Designing a minibinder against a VOC domain-containing protein

The target was a VOC domain-containing protein from unclassified Acidobacteriota.

Target sequence: MRDAGELHATVGIAVPPETFGRIRNANGSPPLAHVPPGQDAEEFELKFSGTVRLDILTTKAPQGDGAIARFLEKFGEGIQQVEFAVTNVDRATELLLTRFGQSPIYPHTRPGADGTRMNFFLVSAPQGRKVLVELVETPSRQF

Starting minibinder sequence: REEEIEEMKEERKEIIKEYKEFLKGILEVLKENGVPHPERIVSEAFYLLGIWVFILIEEEEEEEEEEEE

Computed backbone of the complex, before any changes:
């Protein structure tokens, strides 16, 4: 979940269900985020400063074929996704391609669930883990 | 005028402070709850957030150029 009009970044860390429960209980049992139907994921968010947020992600089926389950099987606990608020998704996509050599998963900027402009990348972290990078357009300051 | 430049410098200092606090917060959560390799995960967060900060810097510089024409 994101705040329209504010610059923010979210780091999503995948953990097994037991660890998910432990972190949630240790941090005041924050409410679970809404997850699209049919997606094998649970998540909640921890907010430190408002600019950068931590999402804790898990799978309901550790031995299943969902994205989180497969990530945990292949890589263990780690950053599975990040979301970056940027002011112009087309420009940010160009920078990722030209300065970081990263091609978008989709050839064109896409509408998100609320009509927000978005694009997506799979970026290799230094230890070889592929991380889903979501770019979300937050309009530049209007006044 | 220099007032706008000083305000931008203060905004950048605040962003850097929040970035440091976030990395420290992730490390604490991971260590206290037994997630393996917490420093490695924080290192990866630093790398990924660095990409975001780079994009924000480029966008800010482009906006400043448009305003100063």

All structures and effects on binding described here were computed, and none was measured in an experiment.

The first design changed Ile15Val in the binder's first helix, where the isoleucine had no steady contact with the target. It was expected to bind about as well as the starting sequence, which remained the baseline. Valine made no steady contact either, so losing a carbon probably mattered little.

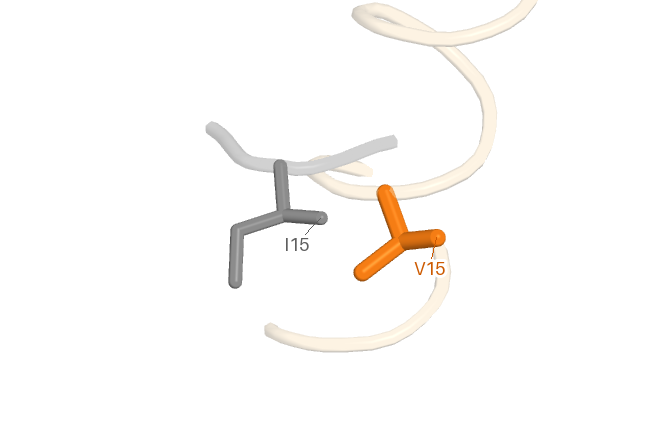
Ile15Val, with the old side chain gray and the new one orange; target residues, blue in the close-ups, are too distant to appear here. Dashes in these pictures mark polar contacts in a single prediction; the text follows the consensus of the predictions, so the two can differ.

Leu48Phe, in the second helix, replaced a leucine lying against the target's Ile79, Val82 and Val131. Predicted binding was unchanged, and the leucine stayed. The ring left Ile79 but reached the target's Val123, Ala125 and Val133, apparently an even trade on a nonpolar surface.

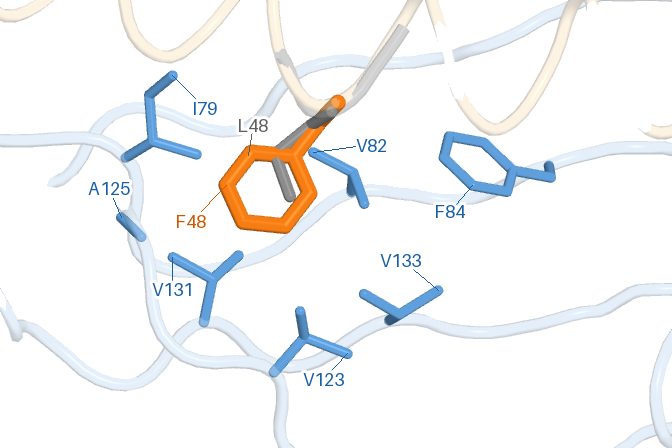
Leu48Phe with target residues Ile79, Val82, Val123, Ala125, Val131 and Val133.

Trp52Tyr changed a second-helix residue that touched the target's Leu7, His8, Ala9 and Phe84 and hydrogen-bonded to the backbone of Ala85. This design was expected to be a stronger binder and became the baseline. Tyrosine gave up Leu7 but kept the rest and added a hydrogen bond to the backbone of His8. Its hydroxyl can both donate and accept hydrogen bonds, which may suit a site lined with backbone groups. Contacts also shifted elsewhere, including a new salt bridge from the binder's Glu58 to the target's Arg91.

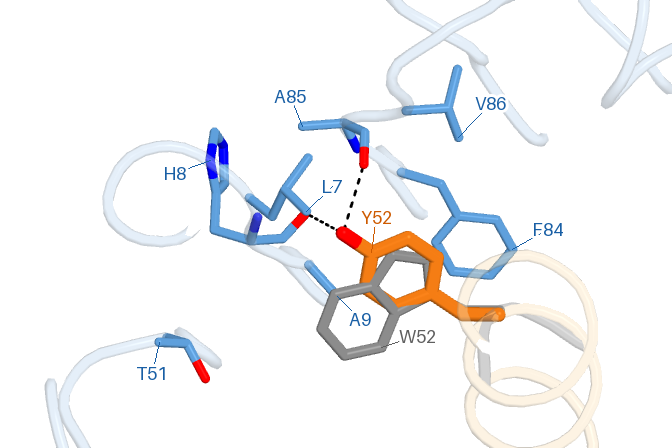
Trp52Tyr with target residues Leu7, His8, Ala9, Phe84 and Ala85.

In the loop between the helices, Pro36Arg replaced a proline resting against the target's Glu77. No real change in binding was predicted, and the proline was kept. The new residue hydrogen-bonded to Glu77 through backbone but formed no salt bridge, so its positive charge seemed to go unused.

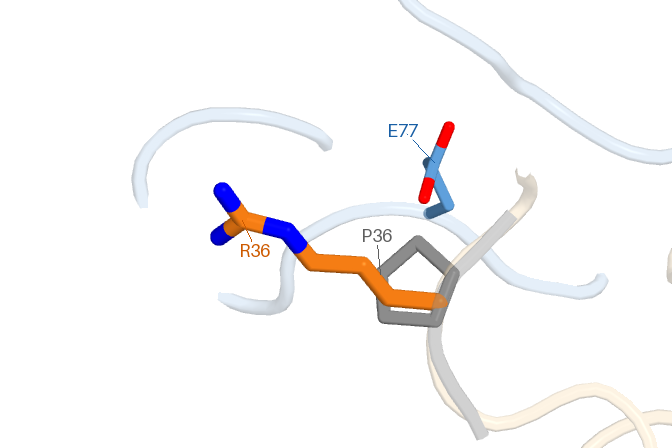
Pro36Arg with the target's Glu77.

Ala45Met lengthened a second-helix side chain that only grazed the target's Ile79. The result was expected to be a weaker binder and was set aside. Methionine reached the target's Val11, while the binder's Glu18 and Tyr19 lost contacts with the target's Thr51 and Val52, respectively. There may have been too little room for the longer chain without disturbing the fit.

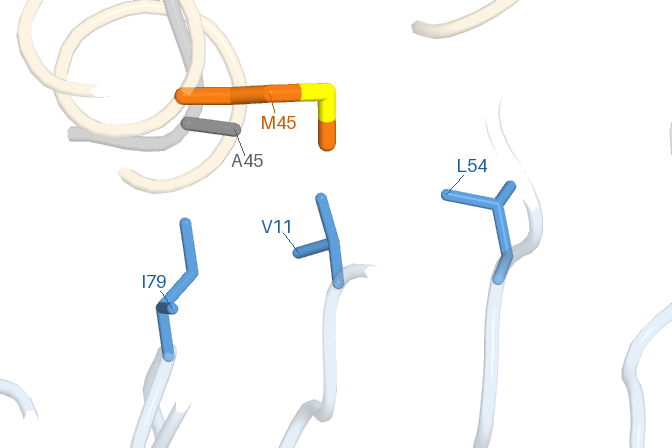
Ala45Met with target residues Val11, Leu54 and Ile79.

Farther along that helix, Glu59Ile replaced a glutamate that touched the target's Thr87 and hydrogen-bonded to both Thr87 and Asn88. A stronger binder was expected, and this design, carrying Tyr52 and Ile59, became the baseline. Isoleucine settled against the target's Arg91 and Ala92. The binder's Ile55 gained contact with the target's Leu95, and its Glu63 took up a hydrogen bond to Thr87, although the Glu58 salt bridge was lost. Covering Ala92 and the nonpolar stem of Arg91 was plausibly worth more than the old hydrogen bonds, since a charged group pays to shed its water.

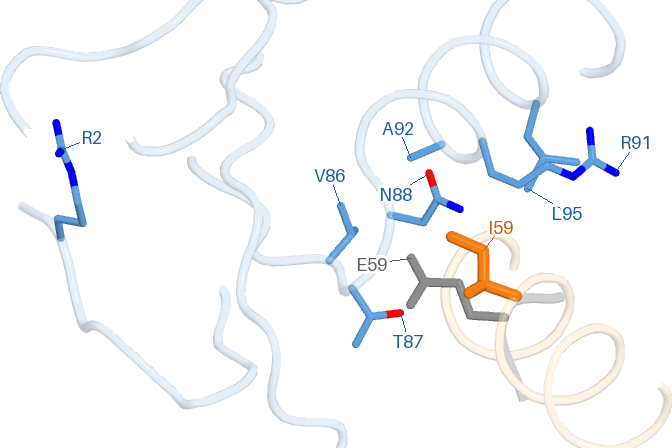
Glu59Ile with target residues Thr87, Asn88, Arg91, Ala92 and Leu95.

Tyr47Phe removed the hydroxyl from a second-helix ring that leaned on the target's Pro126. Binding was expected to stay about level, so the baseline stood. Phenylalanine kept Pro126 and also touched Ala125, suggesting that the hydroxyl had contributed little.

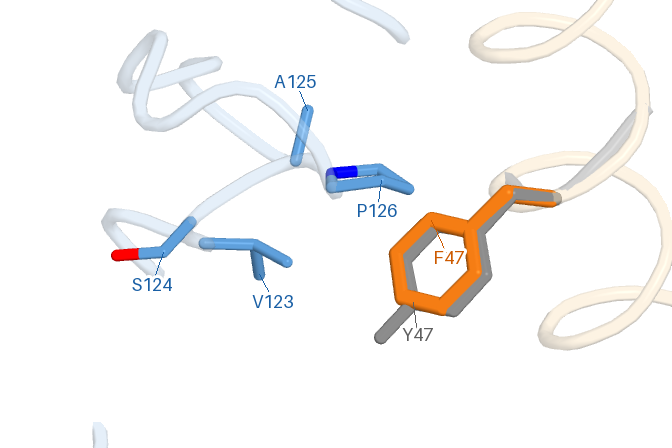
Tyr47Phe with target residues Val123, Ser124, Ala125 and Pro126.

Ile41Glu put a charge early in the second helix, where isoleucine had covered the target's Gly78 and Ile79. The design was expected to be a weaker binder and was dropped. Glutamate gained a hydrogen bond to the backbone of Ile79 and a salt bridge to the target's Arg129, but neither it nor the binder's Leu48 now lay against Ile79. The polar bonds apparently could not repay the loss of a close nonpolar fit.

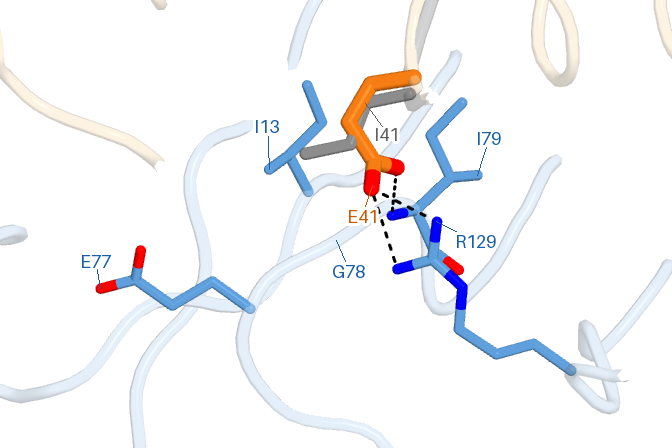
Ile41Glu with target residues Ile13, Glu77, Gly78, Ile79 and Arg129.

Asn33Phe changed a residue at the end of the first helix that touched the target's Ile23 and made a backbone hydrogen bond with Arg22. The prediction was for much the same binding, and the change was not adopted. Phenylalanine preserved both interactions and spread over Arg22 and Ala26. The binder's Val29 lost the target's Leu46, however, so gains and losses may have cancelled.

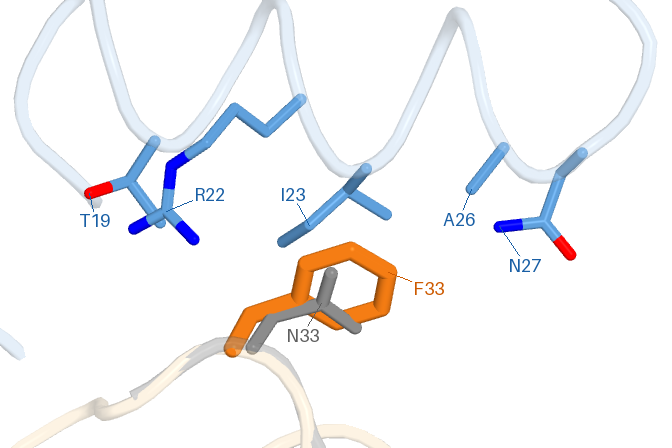
Asn33Phe with target residues Arg22, Ile23, Ala26 and Asn27.

Arg40Gln replaced a second-helix arginine that touched the target's Gln127 and sat near the like charge of Arg129. This design was expected to be neither stronger nor weaker, and the arginine stayed. Glutamine kept Gln127 and hydrogen-bonded to Arg129. The repulsion it removed may have been mild, as is common where water screens charges.

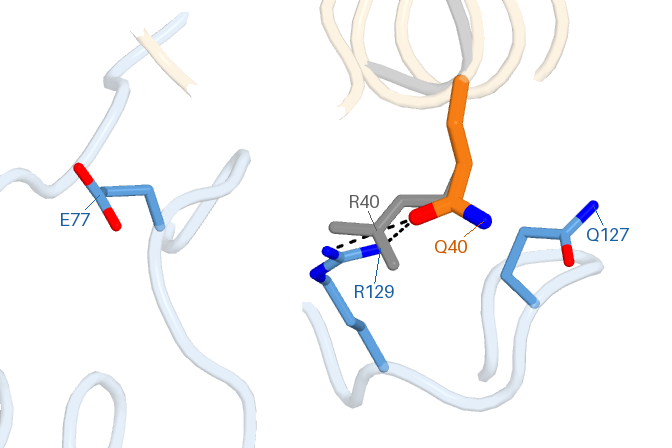
Arg40Gln with target residues Glu77, Gln127 and Arg129.

Gly25Val added a side chain in the first helix, where glycine had only brushed the target's Phe48. Expected binding held steady, as did the baseline. Valine made fuller contact with Phe48, but perhaps buried too little extra surface to matter.

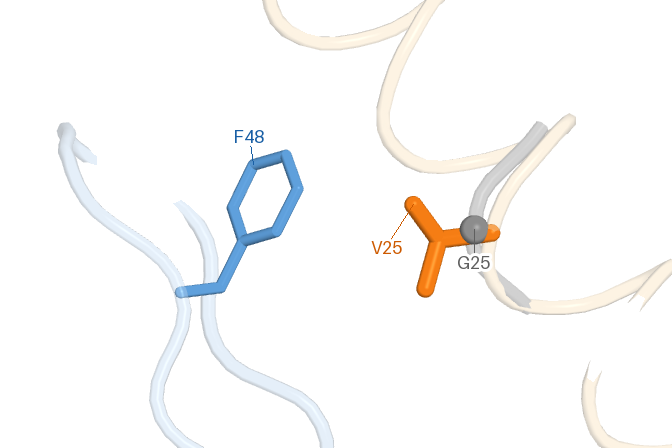
Gly25Val with the target's Phe48.

Phe22Thr shrank a first-helix residue that spanned the target's Val11, Phe48, Val52, Arg53 and Leu54. The design was expected to be an equally good binder, and the phenylalanine was retained. Threonine kept only Phe48 and Val52, while the binder's Ile26 and Ile41 picked up the target's Phe48 and Ile13, respectively. Those shifts may have compensated, showing that a well-connected residue need not be indispensable.

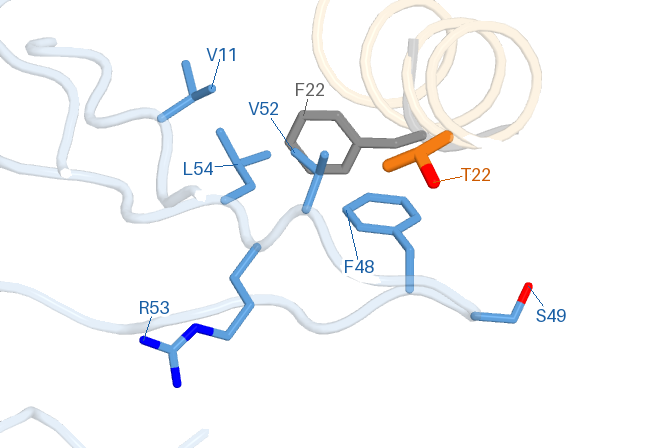
Phe22Thr with target residues Val11, Phe48, Val52, Arg53 and Leu54.

Ala45His placed a polar ring where alanine had just reached the target's Ile79. It was expected to be a much weaker binder and was discarded. Histidine met the target's Val11 and Ile79, and the binder's Glu18 lost its hold on the target's Gly50 and Thr51. As with methionine, crowding was a likely cause, perhaps made worse by setting a rigid polar group among nonpolar side chains.

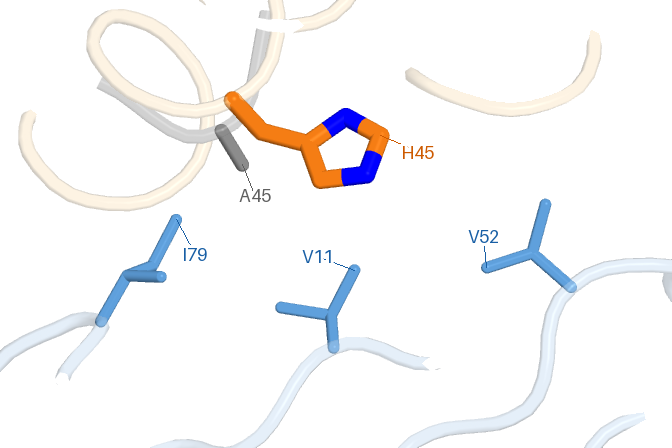
Ala45His with target residues Val11, Val52 and Ile79.

Phe54Ile replaced a second-helix ring lying against the target's Arg99 and Phe100. Predicted binding hardly moved, and the baseline was kept. Isoleucine touched only Phe100, so the contact with Arg99 seemed dispensable.

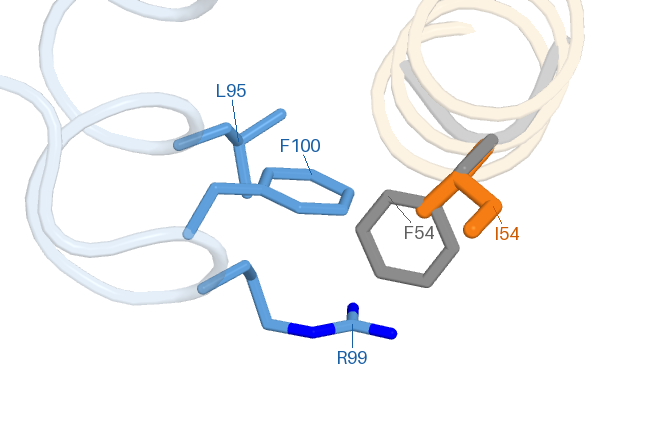
Phe54Ile with target residues Leu95, Arg99 and Phe100.

Ile41Tyr put an aromatic ring in place of the isoleucine over the target's Gly78 and Ile79. A much weaker binder was expected, and the isoleucine stayed. Tyrosine touched the target's Ile13, Glu77 and Gly78 but missed Ile79, and the binder's Val35 came away from Glu77. Both replacements at position 41 lost these same nonpolar contacts, suggesting that the site favored a compact aliphatic shape.

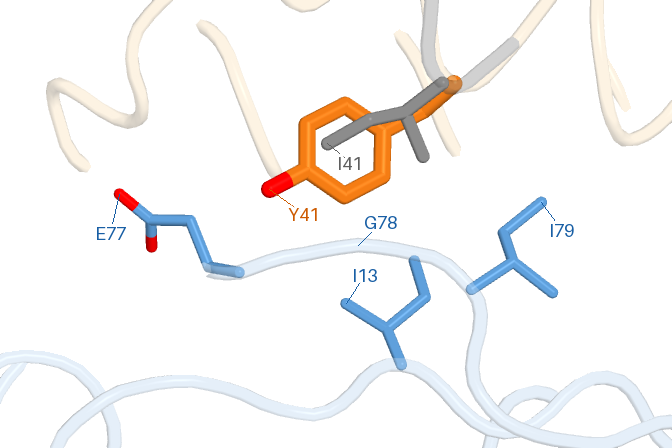
Ile41Tyr with target residues Ile13, Glu77, Gly78 and Ile79.

Val29Tyr enlarged a first-helix residue that touched the target's Leu46. This design was expected to be a weaker binder and was not carried forward. Tyrosine added the target's Lys47, Phe48 and Leu54 and hydrogen-bonded to the backbone of Lys47. Meanwhile, the binder's Glu18 moved from the target's Gly50, Thr51 and Val52 toward Glu6 and Leu7. The ring may have shifted the helix, though the contacts alone did not explain the loss.

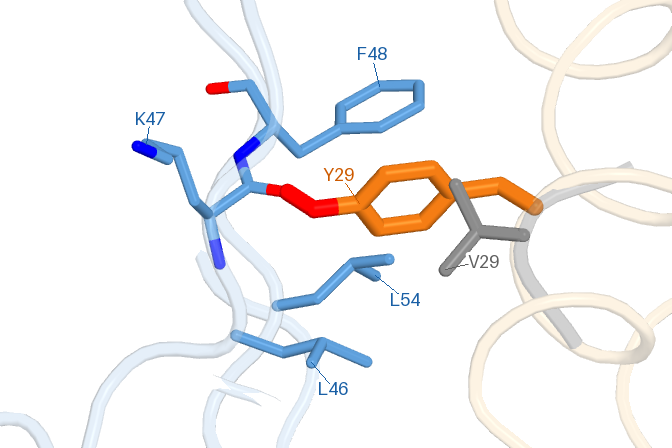
Val29Tyr, with the old binder laid onto the new pose, beside target residues Leu46, Lys47, Phe48 and Leu54.

Leu49Met changed a second-helix leucine that touched the target's Val52. Binding was expected to be comparable, and the leucine was kept. Methionine reached the target's Ala9 and Phe84 instead, apparently an even exchange. The binder's Glu18 again lost contacts with the target's Gly50, Thr51 and Val52, so such losses alone were unlikely to account for the weaker predictions elsewhere.

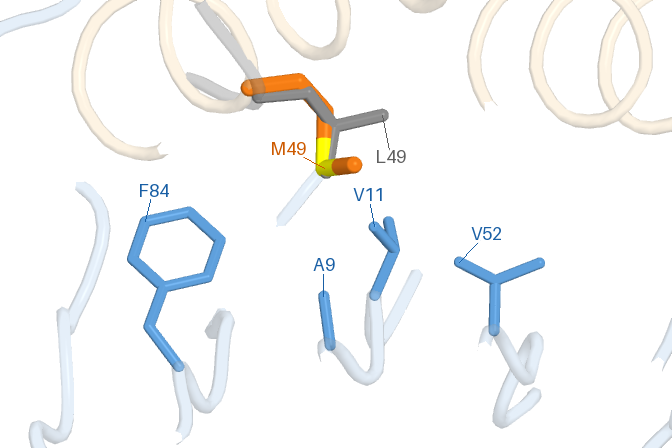
Leu49Met with target residues Ala9, Val11, Val52 and Phe84.

The best design overall carried just Trp52Tyr and Glu59Ile. It was expected to be a much stronger binder than the starting sequence, and its interface was modelled with confidence.

Best sequence: REEEIEEMKEERKEIIKEYKEFLKGILEVLKENGVPHPERIVSEAFYLLGIYVFILIEIEEEEEEEEEE

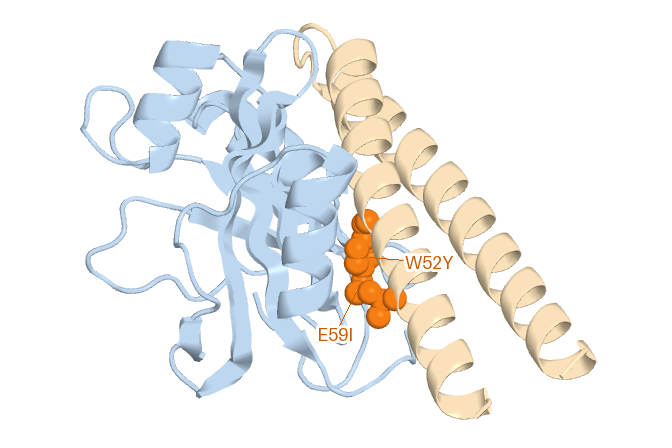
The whole complex, with the target pale blue, the binder pale orange, and the changed side chains Tyr52 and Ile59 as orange spheres.

The predictions favored a largely nonpolar interface, with the most telling positions along the binder's second helix. Position 41 did best with isoleucine against the target's Gly78 and Ile79, and position 45 with a small alanine. Position 52 favored tyrosine, bonded to the backbone of the target's His8 and Ala85, and position 59 favored nonpolar isoleucine against the target's Arg91 and Ala92. Binder positions 47, 48, 49 and 54 accepted other nonpolar side chains, and the changes tried at 15, 22, 25, 33, 36 and 40 made little predicted difference.

The changes to avoid, by these predictions, were bulk at binder position 45, a charge or large ring at 41, and tyrosine in place of valine at 29. Each gained new contacts yet was expected to weaken binding, so the fit of a side chain appeared to matter more than how much of the target it reached.